Side-chain changes in a nanobody designed against YhbY

The target is the ribosome assembly RNA-binding protein YhbY from Gammaproteobacteria.

Target sequence: MLSNPQVRHLRSLAHHLDAMLQTGDKGLTEAVQKEISIALSAHELIKVKLNAERDERAAMTDEIVAWQQCELVQSIGKTIVLYKHNSKAPKITLPKA

Starting nanobody, numbered sequentially along the chain: QVQLQESGGGLVQAGGSLRLSCAASGYSISRYVMGWYRQAPGKEREFVAAILRGGRTLYADSVKGRFTISRDNAKNTVYLQMNSLKPEDTAVYYCAALAESSTYPFYWGQGTQVTVSS

Predicted starting complex, target first:
């Protein structure tokens, strides 16, 4: 569970990230989900572009968060920012709540 | 405060079936993505199934065709029907609620043990 200070910290870090992944012509496939999982494990904080319209993007976001067990930090336009702590190989130090 | 209570776990022979229940209190489950996850000893917790706010269901490939997630909004309860169980399905099964806004927390139940004997 992320506190408000922790979310603000992650949003600040994410401001300078480029989208690491995006959905293609086939949308949110198992292959895309596996790519997201690898990226979250490696970086903890990633940006993903969802090439779909608003209602479909909301459904995709729910699907990603459920599959990945990650936190949605931010949603701006077609881009979402995802965070998942990697206890085996931490990358980001969060402020205290 | 959100509370989730799993039930229905137990010991079953391979090929058998179990039905897990997750009763929620403190909010309406129709406002959340509800999911089932499992963790075997020495492994990370993995996704099993979810039911999205609109009713669309998702399944891990390892359980497709054998497991069915459903919900009963009137009873504020989510179910996992597990058929054709295999020893590799042995795990602690957790119910989870993903908040209406995805910047809010995952709420987790305490888990229920499922053991599938060969």
């Amino acid at each position: 569970m992320l506190s408000n200070p922790q979310v603000r910290h992650l949003r600040s870090l994410a401001h300078h990230l480029d989208a690491m992944l995006q959905t293609g012509d086939k949308g949110l496939t198992e292959a895309v989900q596996k790519e997201i999982s690898i990226a979250l494990s490696a970086h903890e904080l990633i940006k993903v572009k969802l090439n779909a319209e608003r209602d479909e993007r909301a459904a995709m976001t729910d699907e990603i968060v459920a599959w990945q067990q990650c936190e949605l930090v931010q949603s701006i336009g077609k881009t979402i920012v995802l965070y998942k702590h990697n206890s085996k190989a931490p990358k980001i130090t969060l402020p205290k709540a | 405060q959100v509370q989730l209570q799993e039930s229905g776990g137990g010991l079953v022979q391979a090929g058998g079936s179990l039905r897990l229940s997750c009763a929620a209190s403190g909010y309406s489950i129709s406002r959340y993505v509800m999911g089932w996850y499992r963790q075997a000893p020495g492994k990370e917790r993995e996704f099993v199934a979810a039911i999205l706010r609109g009713g669309r269901t998702l399944y891990a490939d390892s359980v497709k065709g054998r497991f069915t997630i459903s919900r009963d909004n009137a009873k504020n309860t989510v179910y996992l029907q597990m058929n054709s169980l295999k020893p590799e399905d042995t795990a602690v099964y957790y119910c989870a609620a993903l908040a209406e806004s995805s910047t809010y927390p995952f709420y987790w139940g305490q888990g229920t043990q499922v053991t599938v004997s060969s």

All structures and binding effects described here are computed predictions, and none is an experimental finding.

In the first trial, valine in place of Leu58, in the binder's CDR2 loop, is likely an improvement. Leucine packs against Glu63 on a target helix, and valine keeps that contact while also meeting target Trp67. The shorter, branched side chain may let the two surfaces fit more closely. This variant becomes the parent sequence.

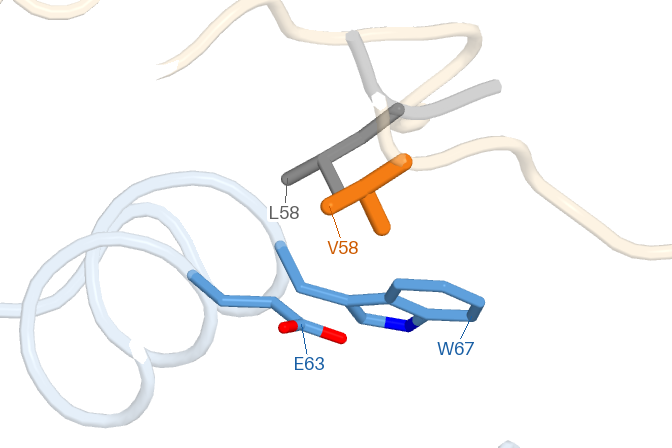
Valine in place of Leu58 beside target Glu63 and Trp67, with the old side chain gray, the new one orange and target residues blue. In every panel, a dashed line is a polar contact in that particular model; a bond that most other predictions lack is treated as absent in the text.

Should the binder carry tyrosines in place of both Arg56 and Val58, its predicted affinity falls sharply. In the parent, Arg56 of CDR2 forms salt bridges with target Glu56 and Glu63, while the variant has no reliable binding pose. Lost charge pairing or crowding at position 58 could be responsible. The parent sequence stays.

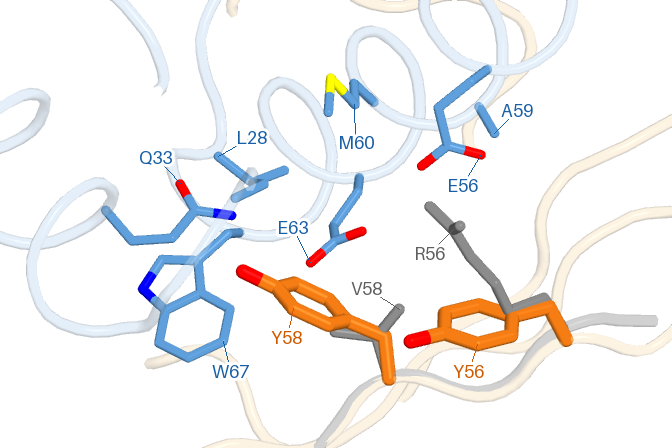
Tyrosines in place of Arg56 and Val58, overlaid on the parent pose near target Glu56, Glu63 and Trp67.

With valine in place of Ala50 and leucine in place of Tyr59, modelled binding drops steeply. These CDR2 residues only graze target Ala66 and Trp67, respectively, yet no dependable complex emerges once they are replaced. Such light contacts do not explain the loss, and neither change is kept.

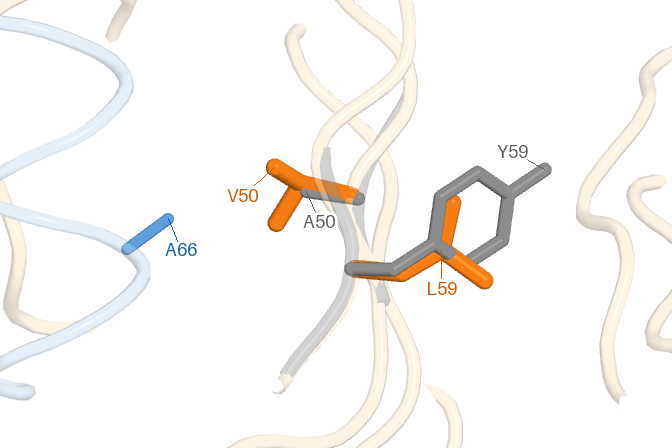
Valine in place of Ala50 and leucine in place of Tyr59, overlaid on the parent pose near target Ala66.

Glutamine in place of Thr103, in CDR3, leaves predicted affinity far below that of the parent sequence. Threonine brushes target Met1, Leu2, Val7, Glu71 and Leu72, whereas glutamine makes no lasting contact. The longer, flexible side chain apparently finds no settled position in this version of the loop, and the change is dropped.

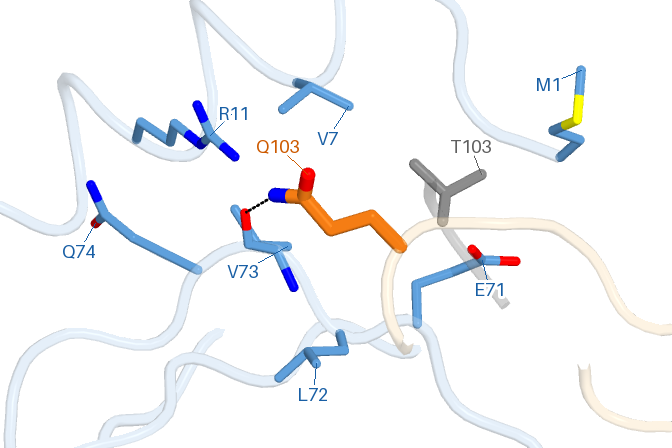
Glutamine in place of Thr103, with target Met1, Val7, Glu71 and Leu72.

When phenylalanine stands in place of Arg53 and lysine in place of Arg56, the computed interaction suffers badly. The parent's CDR2 uses Arg53 to pair with target Asp62 and Arg56 to pair with target Glu56 and Glu63. The variant cannot be placed with confidence. Phenylalanine removes a charge, and lysine keeps one but lacks arginine's broad hydrogen-bonding tip. Either could matter, and both are discarded.

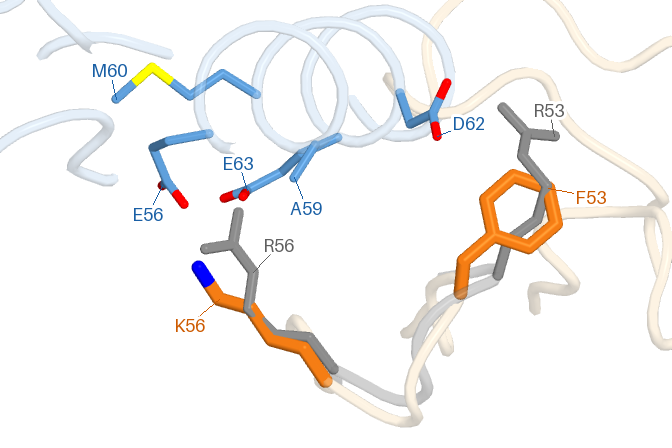
Phenylalanine in place of Arg53 and lysine in place of Arg56, overlaid on the parent pose near target Glu56, Asp62 and Glu63.

Histidine in place of Arg56 is predicted to weaken binding greatly. No trustworthy pose remains, and this time a single change is responsible. Histidine is shorter than arginine and mostly uncharged at neutral pH, so it probably cannot span the two target glutamates. Arginine stays.

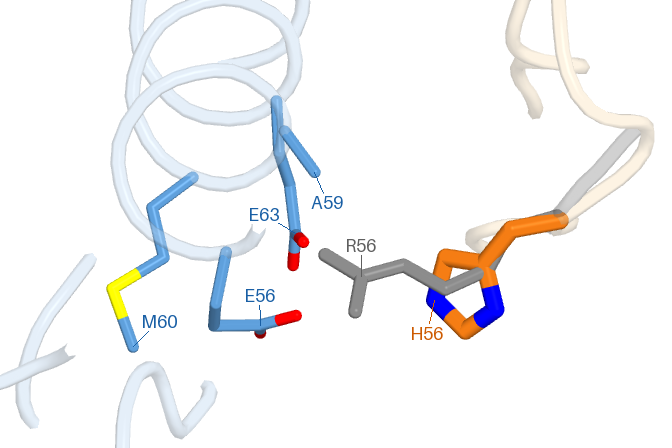
Histidine in place of Arg56, overlaid on the parent pose near target Glu56 and Glu63.

Asparagine in place of Arg56, together with isoleucine in place of Pro105, is likely a major setback. The parent pairs Arg56 with the glutamates and rests Pro105 of CDR3 against target Met1, but the variant's placement is uncertain. A short, neutral residue at 56 could account for this, so the trial says little about isoleucine. The parent sequence stands.

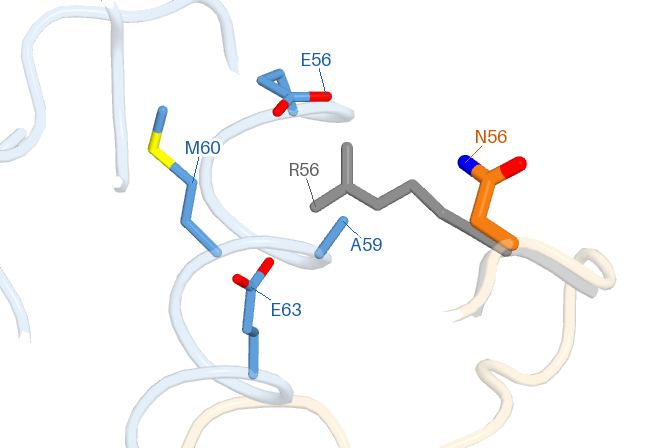
Asparagine in place of Arg56, overlaid on the parent pose near target Glu56 and Glu63.

Should the binder carry arginine in place of Pro105, its affinity is expected to rise. Both residues pack against Met1 at the target's amino terminus, arginine presumably using its hydrocarbon stem. No new salt bridge appears, so the contacts leave the gain unexplained. Arg105 joins Val58 in the parent sequence.

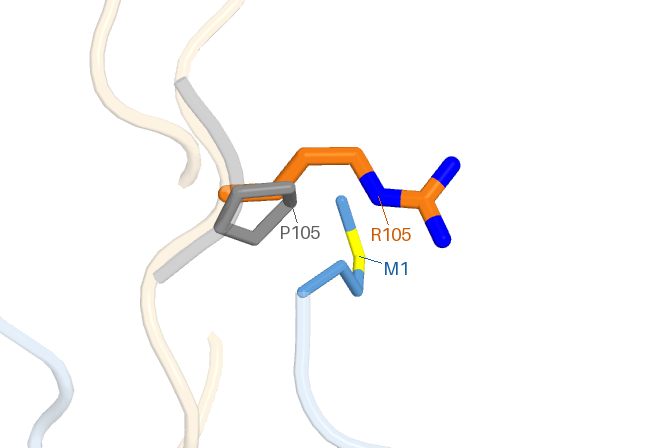
Arginine in place of Pro105, beside target Met1.

With isoleucine in place of Phe106, also in CDR3, modelled binding falls a long way. The phenylalanine ring lies against target Val65 on the helix and Gln69 in the loop just beyond it, while the variant yields no convincing pose. Isoleucine is also hydrophobic, which suggests that the size or flatness of the ring matters. Phenylalanine is retained.

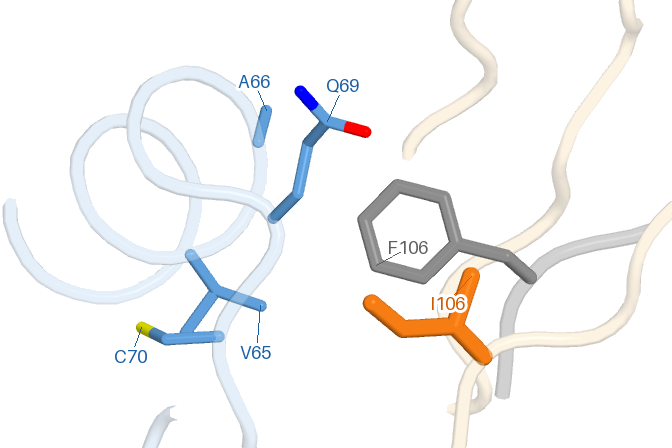
Isoleucine in place of Phe106, near target Val65, Ala66 and Gln69.

Leucine in place of Phe106 leaves predicted affinity much diminished relative to the parent sequence. Leucine still touches target Gln69 but no longer packs against Val65. Elsewhere, binder Arg56 loses its salt bridge to target Glu56, and binder Tyr104 its packing against target Asp62. A smaller side chain here seems to loosen the wider interface, and it is not adopted.

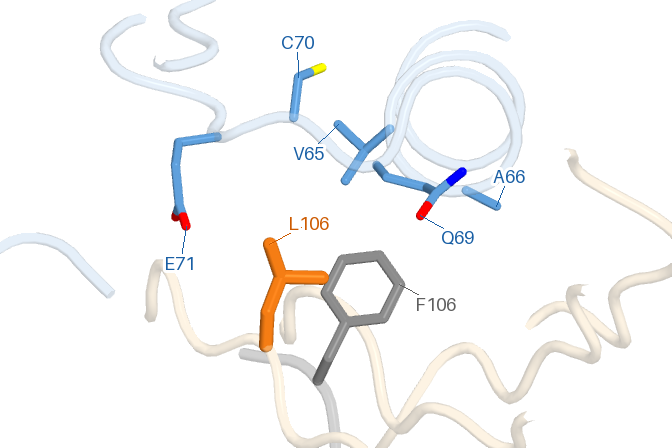
Leucine in place of Phe106, near target Val65, Ala66 and Gln69.

With proline in place of Leu52 and arginine in place of Ser102, the predicted interaction suffers heavily. In CDR2, leucine's packing against target Ala59 gives way to a faint contact between proline and target Asp62. In CDR3, serine skims target Leu72, whereas arginine sits near the like charge of target Arg11. The bridge from binder Arg56 to target Glu56 also disappears. Poorer packing and repulsion may both contribute, and the parent sequence is unchanged.

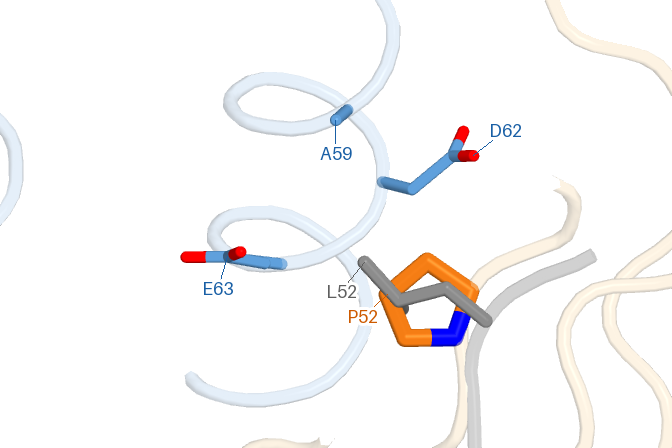
Proline in place of Leu52, near target Ala59, Asp62 and Glu63.

Tyrosine in place of Glu100, combined with glutamine in place of Thr103, is predicted to strengthen binding. Glutamate has no stable target contact, while tyrosine lightly touches Leu72 on a target strand. Glutamine trades threonine's glancing contacts with target Val7 and Leu72 for packing against Met1 and a hydrogen bond to the Leu2 backbone. Lys64 of the binder framework also gains a salt bridge with target Glu30.

Glutamine alone fared poorly earlier, so its effect appears to depend on its neighbors, perhaps Tyr100 or the Arg105 acquired since. Neither change can take sole credit, and both enter the parent sequence.

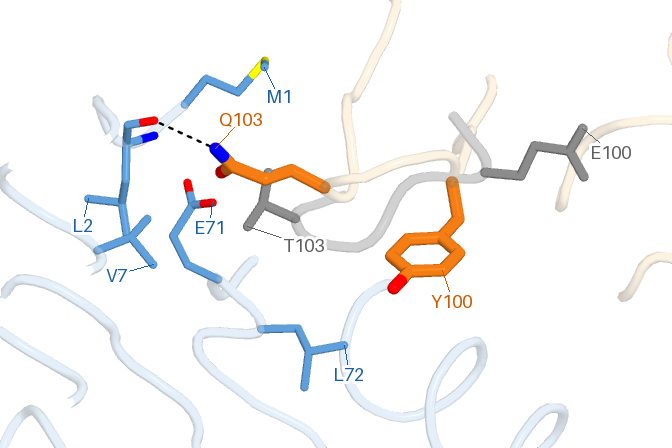
Tyrosine in place of Glu100 and glutamine in place of Thr103, with target Met1, Leu2 and Leu72.

Isoleucine in place of Tyr104 is likely a severe setback. This CDR3 tyrosine packs against target Thr61, Asp62, Val65 and Leu72 and hydrogen-bonds to both the side chain and backbone of Asp62. Isoleucine keeps only the Val65 and Leu72 contacts, and the bridge from binder Lys64 to target Glu30 is lost. Binder Leu52 and Tyr100 pick up contacts with Asp62, and Gln103 bonds to target Asn4, but these apparently cannot replace a broad ring with a hydroxyl group. Tyr104 remains.

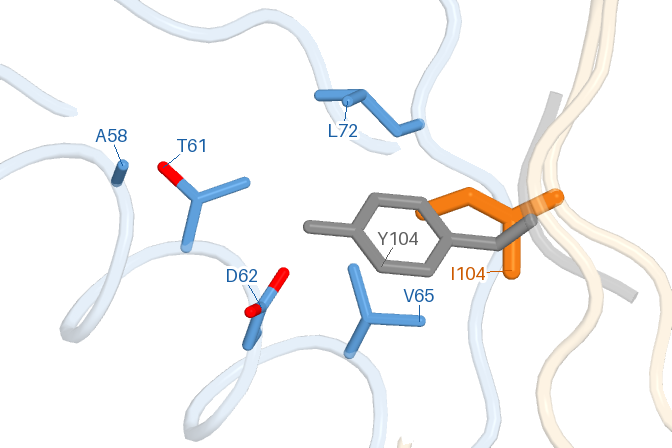
Isoleucine in place of Tyr104, among target Thr61, Asp62, Val65 and Leu72.

Should the binder carry leucine in place of Ala99, its predicted affinity holds about steady. Neither residue makes a persistent target contact from this CDR3 position, although binder Gln103 gains packing against target Leu2. The extra bulk seems tolerated without being useful, so the parent keeps alanine.

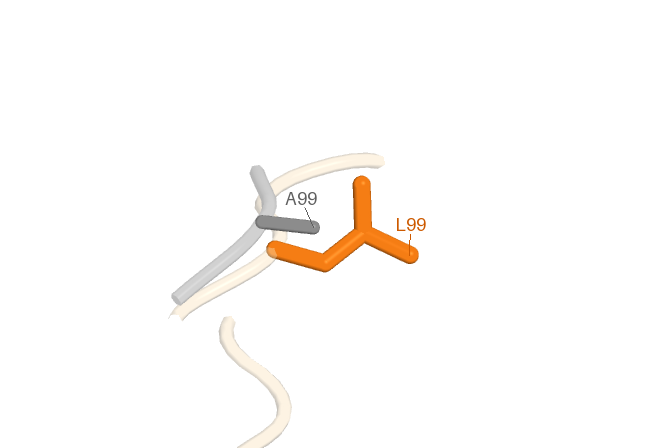
Leucine in place of Ala99, with no target residue close enough to be drawn.

With isoleucine in place of Val33, in CDR1, modelled binding is about the same. Both side chains pack against target Asp62, and the added carbon finds no new partner. The parent sequence keeps valine.

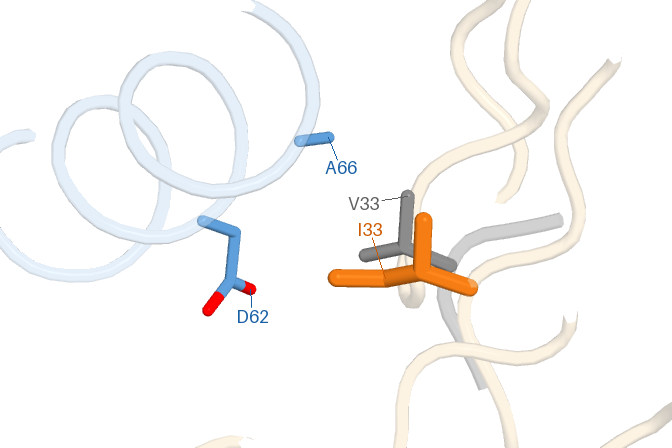
Isoleucine in place of Val33, near target Asp62 and Ala66.

Methionine in place of Arg105 leaves computed affinity far lower than the parent's. Arginine packs against target Met1, and methionine might seem suited to the same role, yet the variant has no well-defined pose. That contact does not explain the difference, and charge alone is an incomplete answer because proline served here earlier. Arg105 is kept.

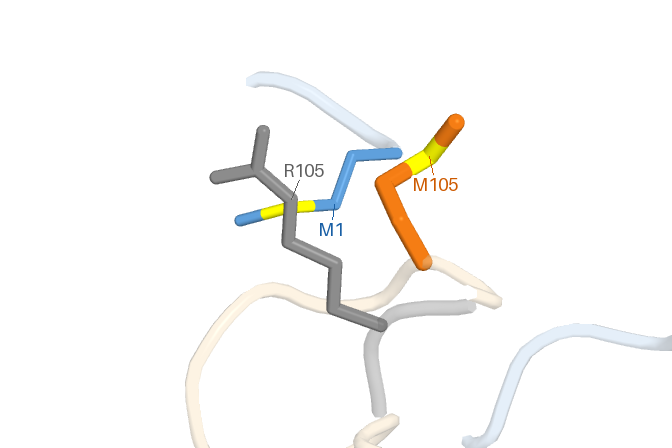
Methionine in place of Arg105, overlaid on the parent pose near target Met1.

When leucine is tried in place of Phe106 in the current parent sequence, the predicted interaction again suffers greatly. Where the ring covers target Val65 and Gln69, the leucine variant now gives no credible pose at all. Tyr100 and Gln103 evidently do not make up for the ring, which stays.

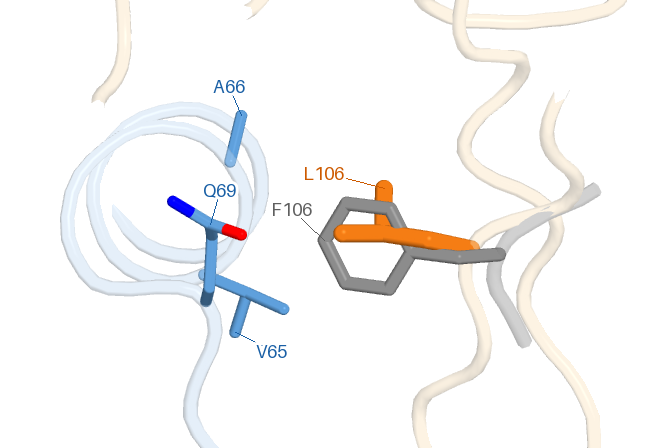
Leucine in place of Phe106, overlaid on the parent pose near target Val65, Ala66 and Gln69.

Tyrosine in place of Arg56, this time alone, is predicted to weaken binding markedly. The salt bridges to target Glu56 and Glu63 vanish, and the binder adopts a different pose with tyrosine against target Trp67. This suggests that arginine helps set the binder's orientation, and the parent retains it.

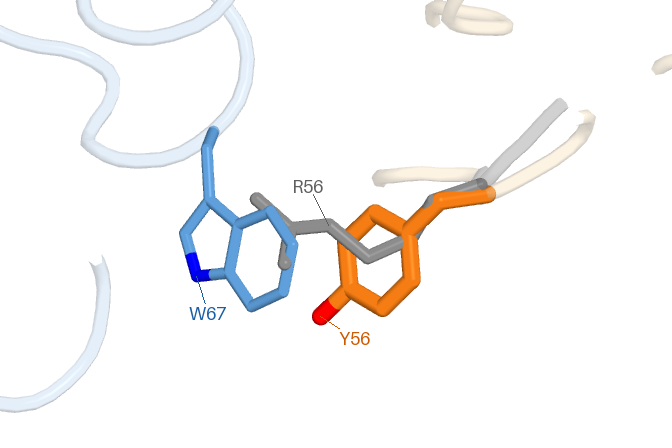
Tyrosine in place of Arg56 beside target Trp67, with the parent overlaid on the variant's pose.

Tyrosine in place of Phe106 is likely a setback, though a milder one than isoleucine or leucine. The ring still packs against target Gln69, but packing against Val65 is replaced by a hydrogen bond to its backbone. Binder Gln103 gains contact with target Leu2, while binder Lys64 loses its bridge to Glu30 and Tyr104 its bond to the Asp62 backbone. Accommodating the hydroxyl may shift the binder at a net cost, so phenylalanine stays.

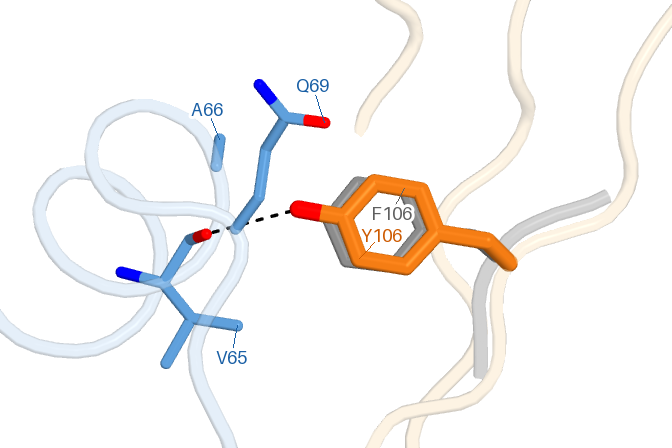
Tyrosine in place of Phe106, near target Val65, Ala66 and Gln69.

The best design overall carries Val58, Tyr100, Gln103 and Arg105. It is predicted to bind far better than the starting nanobody, with a confidently modelled interface.

Final sequence: QVQLQESGGGLVQAGGSLRLSCAASGYSISRYVMGWYRQAPGKEREFVAAILRGGRTVYADSVKGRFTISRDNAKNTVYLQMNSLKPEDTAVYYCAALAYSSQYRFYWGQGTQVTVSS

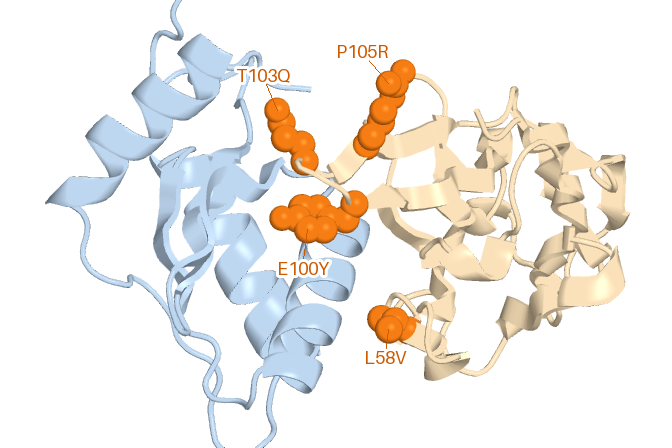
The final complex, with the target pale blue, the binder pale orange and side chains that differ from the start as orange spheres.

The predictions favor a binder that meets the acidic face of the target helix with arginines, at 53 for Asp62 and at 56 for Glu56 and Glu63. Every variant lacking Arg56 fares much worse. They also favor two aromatic residues in CDR3, with Tyr104 packing against and hydrogen-bonding to Asp62, and Phe106 covering Val65 and Gln69. Compact valine suits position 58 beside target Trp67. At the target's amino terminus, the preferred arrangement is Arg105 with Gln103, the latter accompanied by Tyr100.

Untested residues complete the modelled interface. Binder Tyr37, Arg45, Phe47 and Leu98 engage the target from Val65 to Gln69, while Asp61 and Lys64 pair with target Lys34 and Glu30, respectively. Positions 33 and 99 tolerate the larger hydrophobic residues tried, without predicted gain. The predictions argue against replacing Arg56, putting aliphatic residues at 104 or 106, adding a hydroxyl at 106 or using methionine at 105. Less certainly, since they were tried only together, they discourage proline at 52 and a positive charge at 102 near target Arg11.